Substitutions in a minibinder against the pre-mRNA cleavage factor Im 25 kDa subunit

The target is the seed plant pre-mRNA cleavage factor Im 25 kDa subunit.

Target sequence: MVTSPVVNTYPLSSYTFGTKEPKLEKDTSVADRLARMKVNYMKEGMRTSVEAILLVQEHKHPHILLLQIGNTFCKLPGGRLKPGENEIEGLKRKLTSKLGANSPALQPDWQIGECVAIWWRPNFETVMYPYCPPHITKPKECKKLFIVHLSEREYFAVPKNLKLLAVPLFELYDNVQRYGPVISTIPQQLSRFQFNMITT

Starting binder: MTKLLLFADADGDSYDILDLEEVDFENISDENRQRLLIHMGVPNFDKLSEDAQFEVEDDFDALVDWLRFQVEQDRKRRQ

The two are predicted to dock like this:
């Protein structure tokens, strides 16, 4: 018998959503983006980014949680690791920063699951591929997508400059124009999973 | 799409128009950088802590990649 890995999904209404202030303090300048990437690569080597696939359900359809920046752009919760940082601990840090509750007593105990996709940046360019091209021995960035298993009830607090959306997986499918190549392929990356649609 | 409706304040109560065809994505001007930061809800980037600036820079880079992708797709459709 072939068994599929299972992801439990709880109703969106089981979660409480609040807001929080971004941390304030200051005083560094920001330079040319690609030049900065080159300098950082020379100092620290390949950049690693980690992102989370967080699933809930509505009407027995799995929905992914995305952070909206401005009014048009959505990304997965997560981001760049600090130099030398463990990817699991780094993802937990980023999830707490982007979604963690205002009170330490309410912080989710993040359960990081399987890595379901790896995307590679082979050159100092914006293009990323879902495989490392065979001729590339020194890729510049690696982005890893992890399933994160949510508890039945959690408190989330989103920084005021971001909005949290629950987007049905079927909306992502074949929708590269709206979600870009990474997010739009998530339904395919999850095709081998069974989604347990838990109702209370 | 070649024209993006941006939030012109952190609360999203007013709007600005950015013509993506006119943006140099390799060398984003200080003016356009500030317009995009305001759009992201971060009008006072320089007042953020170093850790917050790191996170915002990551988000900014992702937004810029997204915008460049949108312009490239629009150009392909017009050819």
């Amino acid at each position: 018998m072939v068994t599929s890995p299972v992801v439990n999904t709880y109703p969106l209404s089981s979660y409480t959503f609040g807001t929080k202030e971004p941390k304030l303090e200051k005083d560094t300048s920001v330079a040319d983006r690609l030049a900065r990437m080159k300098v950082n690569y020379m100092k620290e080597g390949m950049r690693t980014s980690v992102e989370a696939i967080l699933l809930v359900q509505e009407h027995k359809h799995p929905h992914i949680l995305l952070l909206q920046i401005g009014n048009t752009f959505c990304k997965l919760p997560g981001g760049r690791l600090k130099p030398g940082e463990n990817e699991i601990e780094g993802l937990k840090r980023k999830l707490t920063s982007k979604l963690g509750a205002n009170s330490p007593a309410l912080q989710p105990d993040w359960q990081i699951g399987e890595c379901v996709a790896i995307w590679w940046r082979p050159n100092f360019e914006t293009v990323m591929y879902p495989y490392c091209p065979p001729h590339i021995t020194k890729p510049k960035e690696c982005k890893k997508l992890f399933i994160v298993h949510l508890s039945e009830r959690e408190y989330f607090a989103v920084p005021k400059n971001l909005k949290l959306l629950a987007v049905p997986l079927f909306e992502l499918y074949d929708n590269v124009q709206r979600y870009g190549p990474v997010i739009s392929t998530i339904p395919q990356q999850l095709s081998r999973f069974q989604f347990n649609m838990i109702t209370t | 799409m070649t024209k993006l409706l941006l939030f012109a304040d952190a609360d999203g109560d007013s709007y600005d128009i950015l013509d993506l065809e006119e943006v140099d994505f390799e060398n984003i001007s200080d003016e356009n950088r500030q317009r995009l930061l305001i759009h992201m809800g971060v009008p006072n980037f320089d007042k953020l802590s170093e850790d917050a600036q790191f996170e915002v820079e990551d988000d900014f880079d992702a937004l810029v990649d997204w915008l460049r992708f949108q312009v490239e797709q629009d150009r392909k459709r017009r050819q």

All structures and changes in binding described here are predicted by computation, not measured.

1. E26F+D61Y underperforms the starting design in silico. Originally, binder E26 sits in a loop grazing target L34, and D61 in helix 2 forms a salt bridge with target R33. The mutant cannot be placed reliably. Losing that charge pair is a plausible cost, but neither substitution is tested alone.

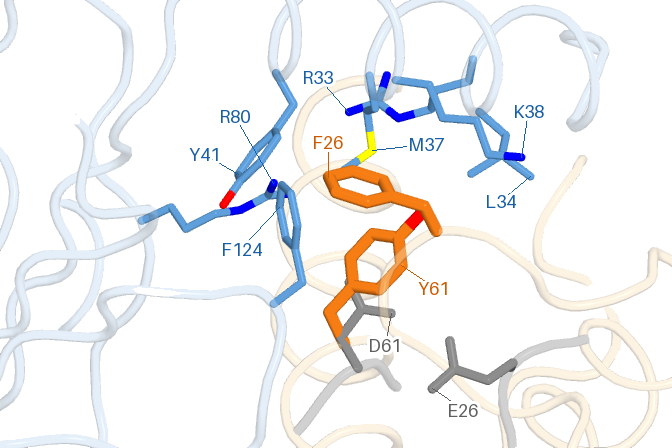
E26F+D61Y near target R33, L34 and R80, with old side chains gray, new ones orange and target residues blue. The close-ups each come from a single predicted structure, whose polar contacts are dashed; a bond that most other predictions lack is treated as absent in the text.

2. D65Y has higher predicted affinity than the start and becomes the current lead. In helix 2, the aspartate's salt bridge with target R121 gives way to a tyrosine lying against target R121, E125 and T126. Binder E72 also reaches target T126, while binder D58 loses its bridge to target R80. Broad aromatic contact seems worth more here than the charge pair.

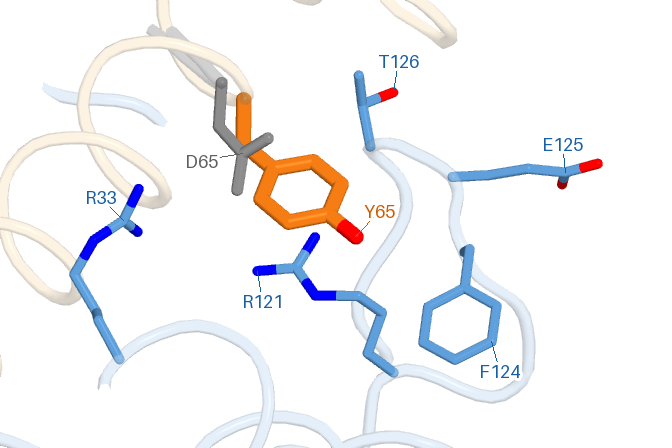
D65Y beside target R121, E125 and T126.

3. K47S+Y65D is far less likely to bind than the current lead, by the model. Binder loop residue K47 only brushes target L24 and E25, whereas Y65D removes the ring that just helped. That reversal probably contributes, but with the mutant's placement uncertain, the serine's share is unknown.

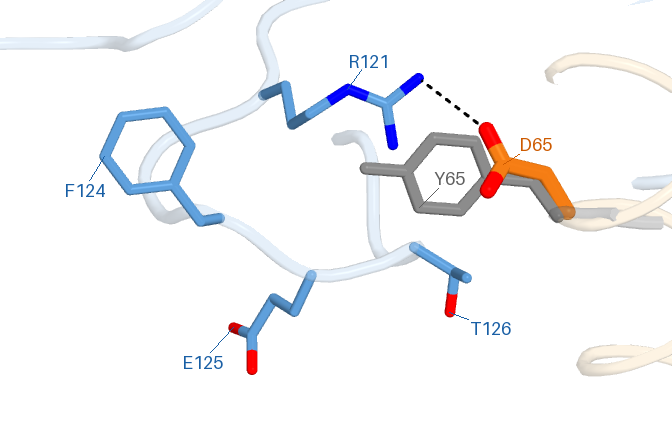
Y65D with target R121, E125 and T126.

4. With Y65D+F69L, predicted affinity is much lower. The tyrosine goes again, along with the helix 2 phenylalanine that rests on target V176 and P181. No dependable complex emerges, though removing two rings a turn apart plausibly leaves this patch poorly covered.

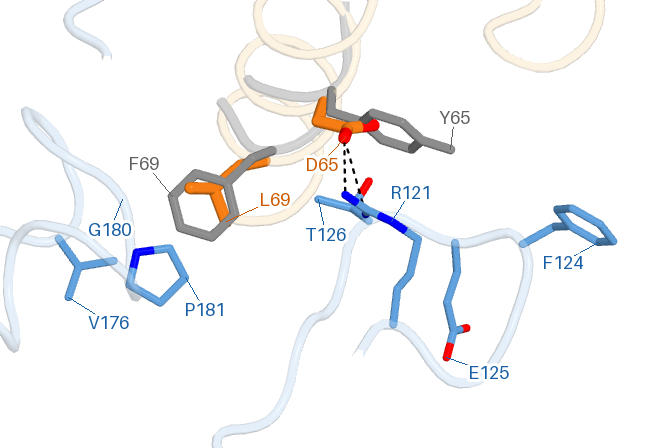
Y65D+F69L among target R121, T126, V176 and P181.

5. L48F+E55G underperforms by a wide margin in silico. In the current lead, loop residue L48 skims target P22 through E25, and E55 makes a salt bridge with target K94 and a hydrogen bond to target S97. Glycine can do neither and may destabilize helix 2, while phenylalanine could crowd the loop. The modelled complex is too uncertain to decide.

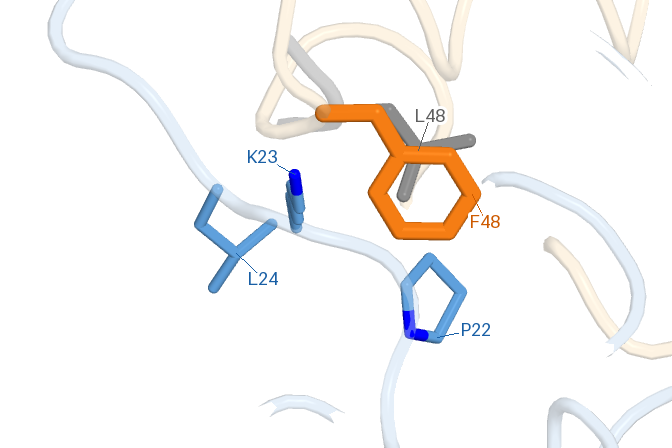
L48F next to target P22, K23 and L24.

6. R33I+F69W strongly outperforms the current lead in silico and replaces it. Binder R33, in helix 1, sits near the target's own R33; isoleucine removes that like-charge pairing and leans on target K38. Tryptophan keeps the phenylalanine's contacts with target V176 and P181 and adds T126, Q177 and G180. Binder D30 also gains a salt bridge to target K38. Less repulsion and a larger ring may both help, but their effects cannot be separated.

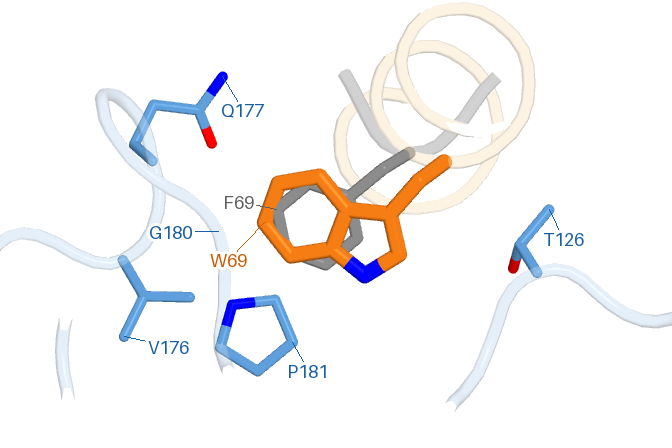
F69W with target T126, V176, Q177, G180 and P181.

7. For L5K+Q34R, predicted affinity is higher, making this mutant the current lead. Position 5 in strand 1 keeps its backbone hydrogen bond to target N71. In helix 1, Q34 has no lasting partner, but arginine reaches target L34. That added contact may explain the gain, although the lysine could contribute too.

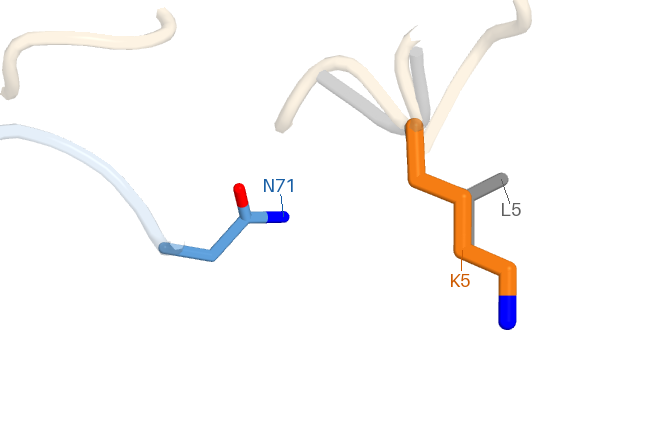
L5K beside target N71.

8. N27W makes binding much less likely, by the model. The loop asparagine only grazes target K38, and tryptophan finds no steady partner. Farther away, binder R68 loses its hydrogen bond to the target F124 backbone and its contact with target T126. Local contacts do not explain so large a drop; the bulky ring may disturb the binder's loop.

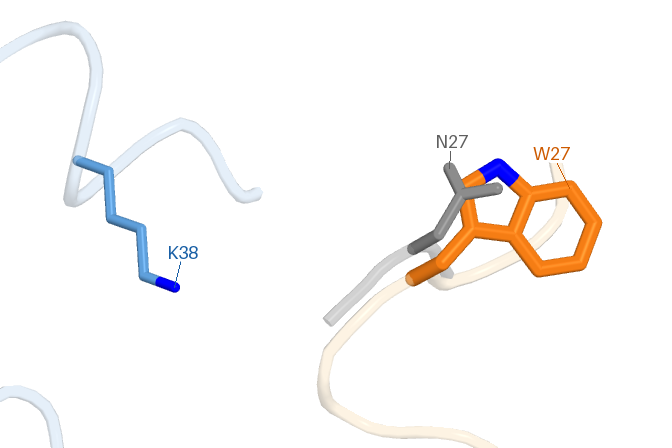
N27W near target K38.

9. Q53K+W66F gives far lower predicted affinity. In helix 2, Q53 rests against target R33, whereas lysine puts a positive charge near target R36. W66 touches target T72 and F73, but the smaller phenylalanine keeps only F73, and binder Q70 loses its hydrogen bond to the target Q177 backbone. Repulsion and reduced aromatic coverage are both candidate causes.

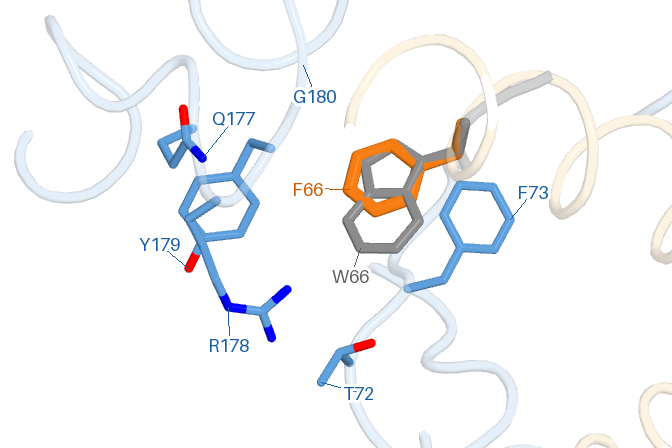
W66F with target T72, F73 and Q177.

10. F7N leaves predicted affinity essentially unchanged and is not kept. The strand 1 phenylalanine lies against target G70 and N71, while asparagine hydrogen bonds to N71 instead. The ring appears dispensable here.

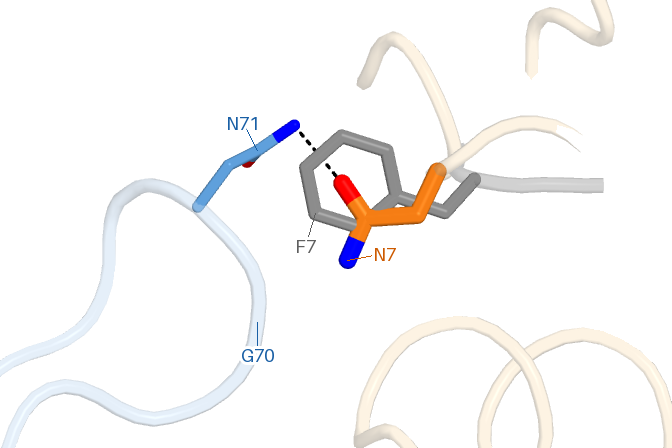
F7N beside target G70 and N71.

11. F7N+K47R performs about level with the current lead in silico, so neither substitution is adopted. This time N7 has no stable target contact, again suggesting that the position contributes little. Binder residue 47 holds target E25 through a hydrogen bond between backbones, which arginine preserves.

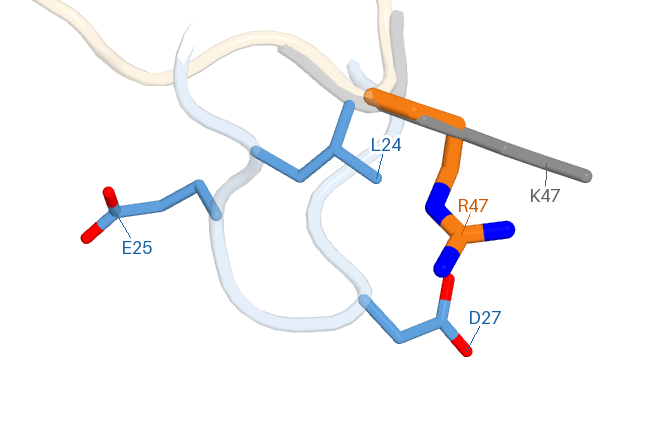
K47R near target L24, E25 and D27.

12. L63W+R68H is less likely to bind, by the model. In helix 2, tryptophan adds target I69 to the leucine's contact with target F73. Histidine still touches target T126 but lacks the arginine's hydrogen bond to the target F124 backbone. Binder K5, H39 and Y65 also lose contacts as D46 and L48 gain some, hinting at a shifted fit that either substitution could cause.

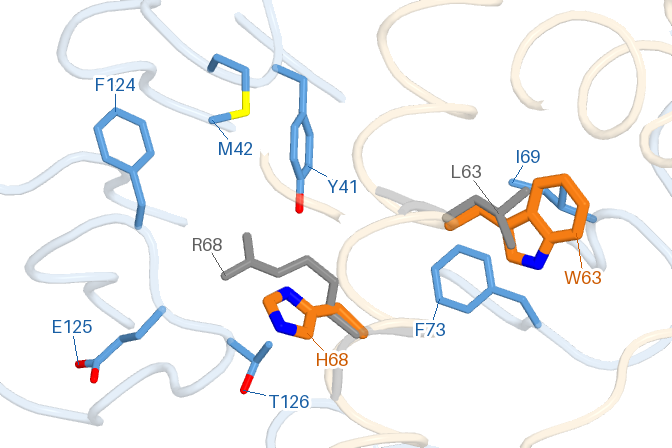
L63W+R68H among target I69, F73, F124 and T126.

13. With L37P+D58T, predicted affinity falls sharply. Binder L37 makes only glancing contact with target L34 and M37, but proline is liable to break helix 1. Binder D58 nestles against target G79 and R80, hydrogen bonds to the R80 backbone and pairs with target K94, a salt bridge threonine cannot form. Either could be responsible, and the mutant has no trustworthy binding position.

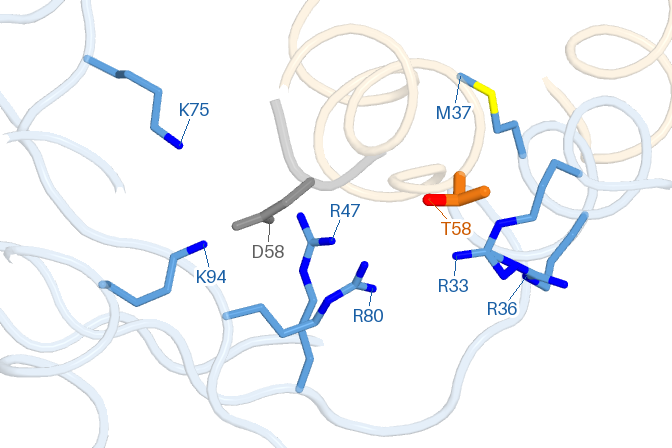
D58T, overlaid on the earlier design's pose, near target K75, R80 and K94.

14. L37W+D59W underperforms heavily in silico. Binder D59 in helix 2 touches target I69 and forms salt bridges with target K75 and K98. A large neutral ring seems ill suited between those lysines, though the extra bulk at lightly engaged L37 may also hurt. The model cannot settle on a complex.

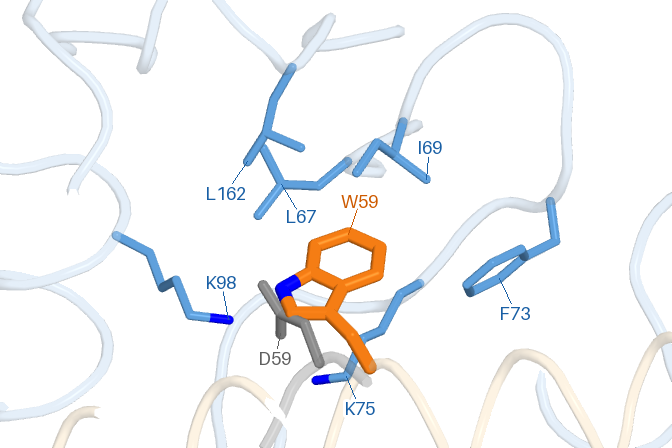
D59W with target I69, K75 and K98.

15. Q53R is about as likely to bind as the current lead, by the model, and is not carried forward. Arginine keeps the glutamine's contact with target R33 and adds a salt bridge to target E25, but brings its charge close to target R33 and R36. Attraction and repulsion may roughly cancel.

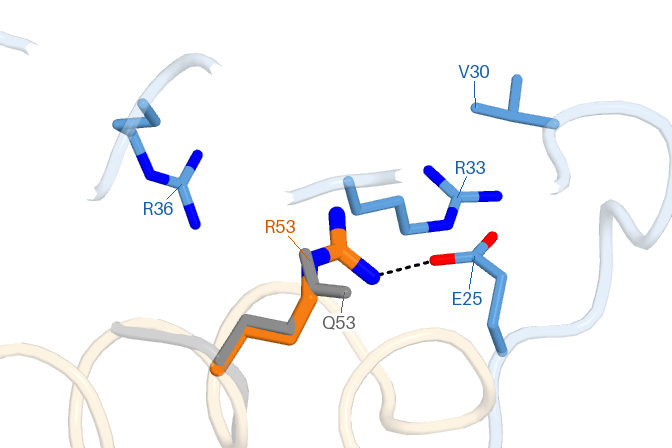
Q53R among target E25, R33 and R36.

The best design overall is L5K+R33I+Q34R+D65Y+F69W, with a confidently modelled interface and much higher predicted affinity than the start.

Final binder: MTKLKLFADADGDSYDILDLEEVDFENISDENIRRLLIHMGVPNFDKLSEDAQFEVEDDFDALVYWLRWQVEQDRKRRQ

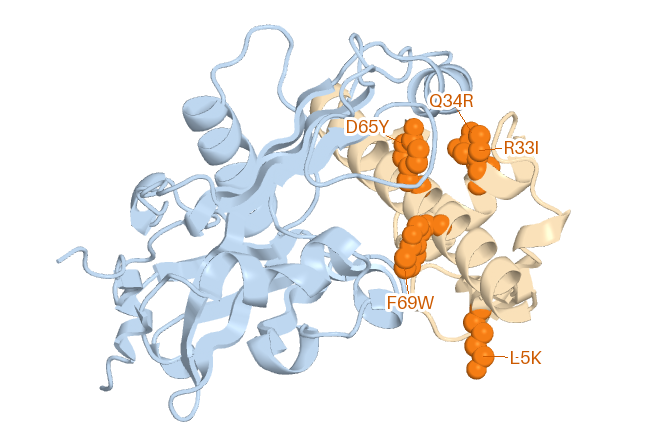
The final complex, with the target pale blue, the binder pale orange and side chains that differ from the start as orange spheres.

The predictions favor a binder whose helix 2 carries most of the interface, first with acids and then with aromatics. Binder E55, D58, D59 and D61 meet a basic patch formed by target R47, K75, R80, K94 and K98. Every mutant lacking one of these acids fares worse, although each carries a second substitution. Farther along, the model prefers tyrosine at 65 against target R121 and E125, the only gain traced to a single substitution. Paired substitutions also support tryptophan at 66 against target T72 and F73, tryptophan at 69 against target V176 and P181, and arginine at 68 reaching the target F124 backbone.

In helix 1, the favored design has a hydrophobic residue at 33 and arginine at 34. Binder positions 5 and 47 bond through their backbones and appear tolerant of lysine at 5 and either lysine or arginine at 47, while position 7 needs no ring. The predictions argue against tryptophan at loop position 27 and, less directly, against glycine or proline within the helices and uncompensated positive charge near target R33 and R36.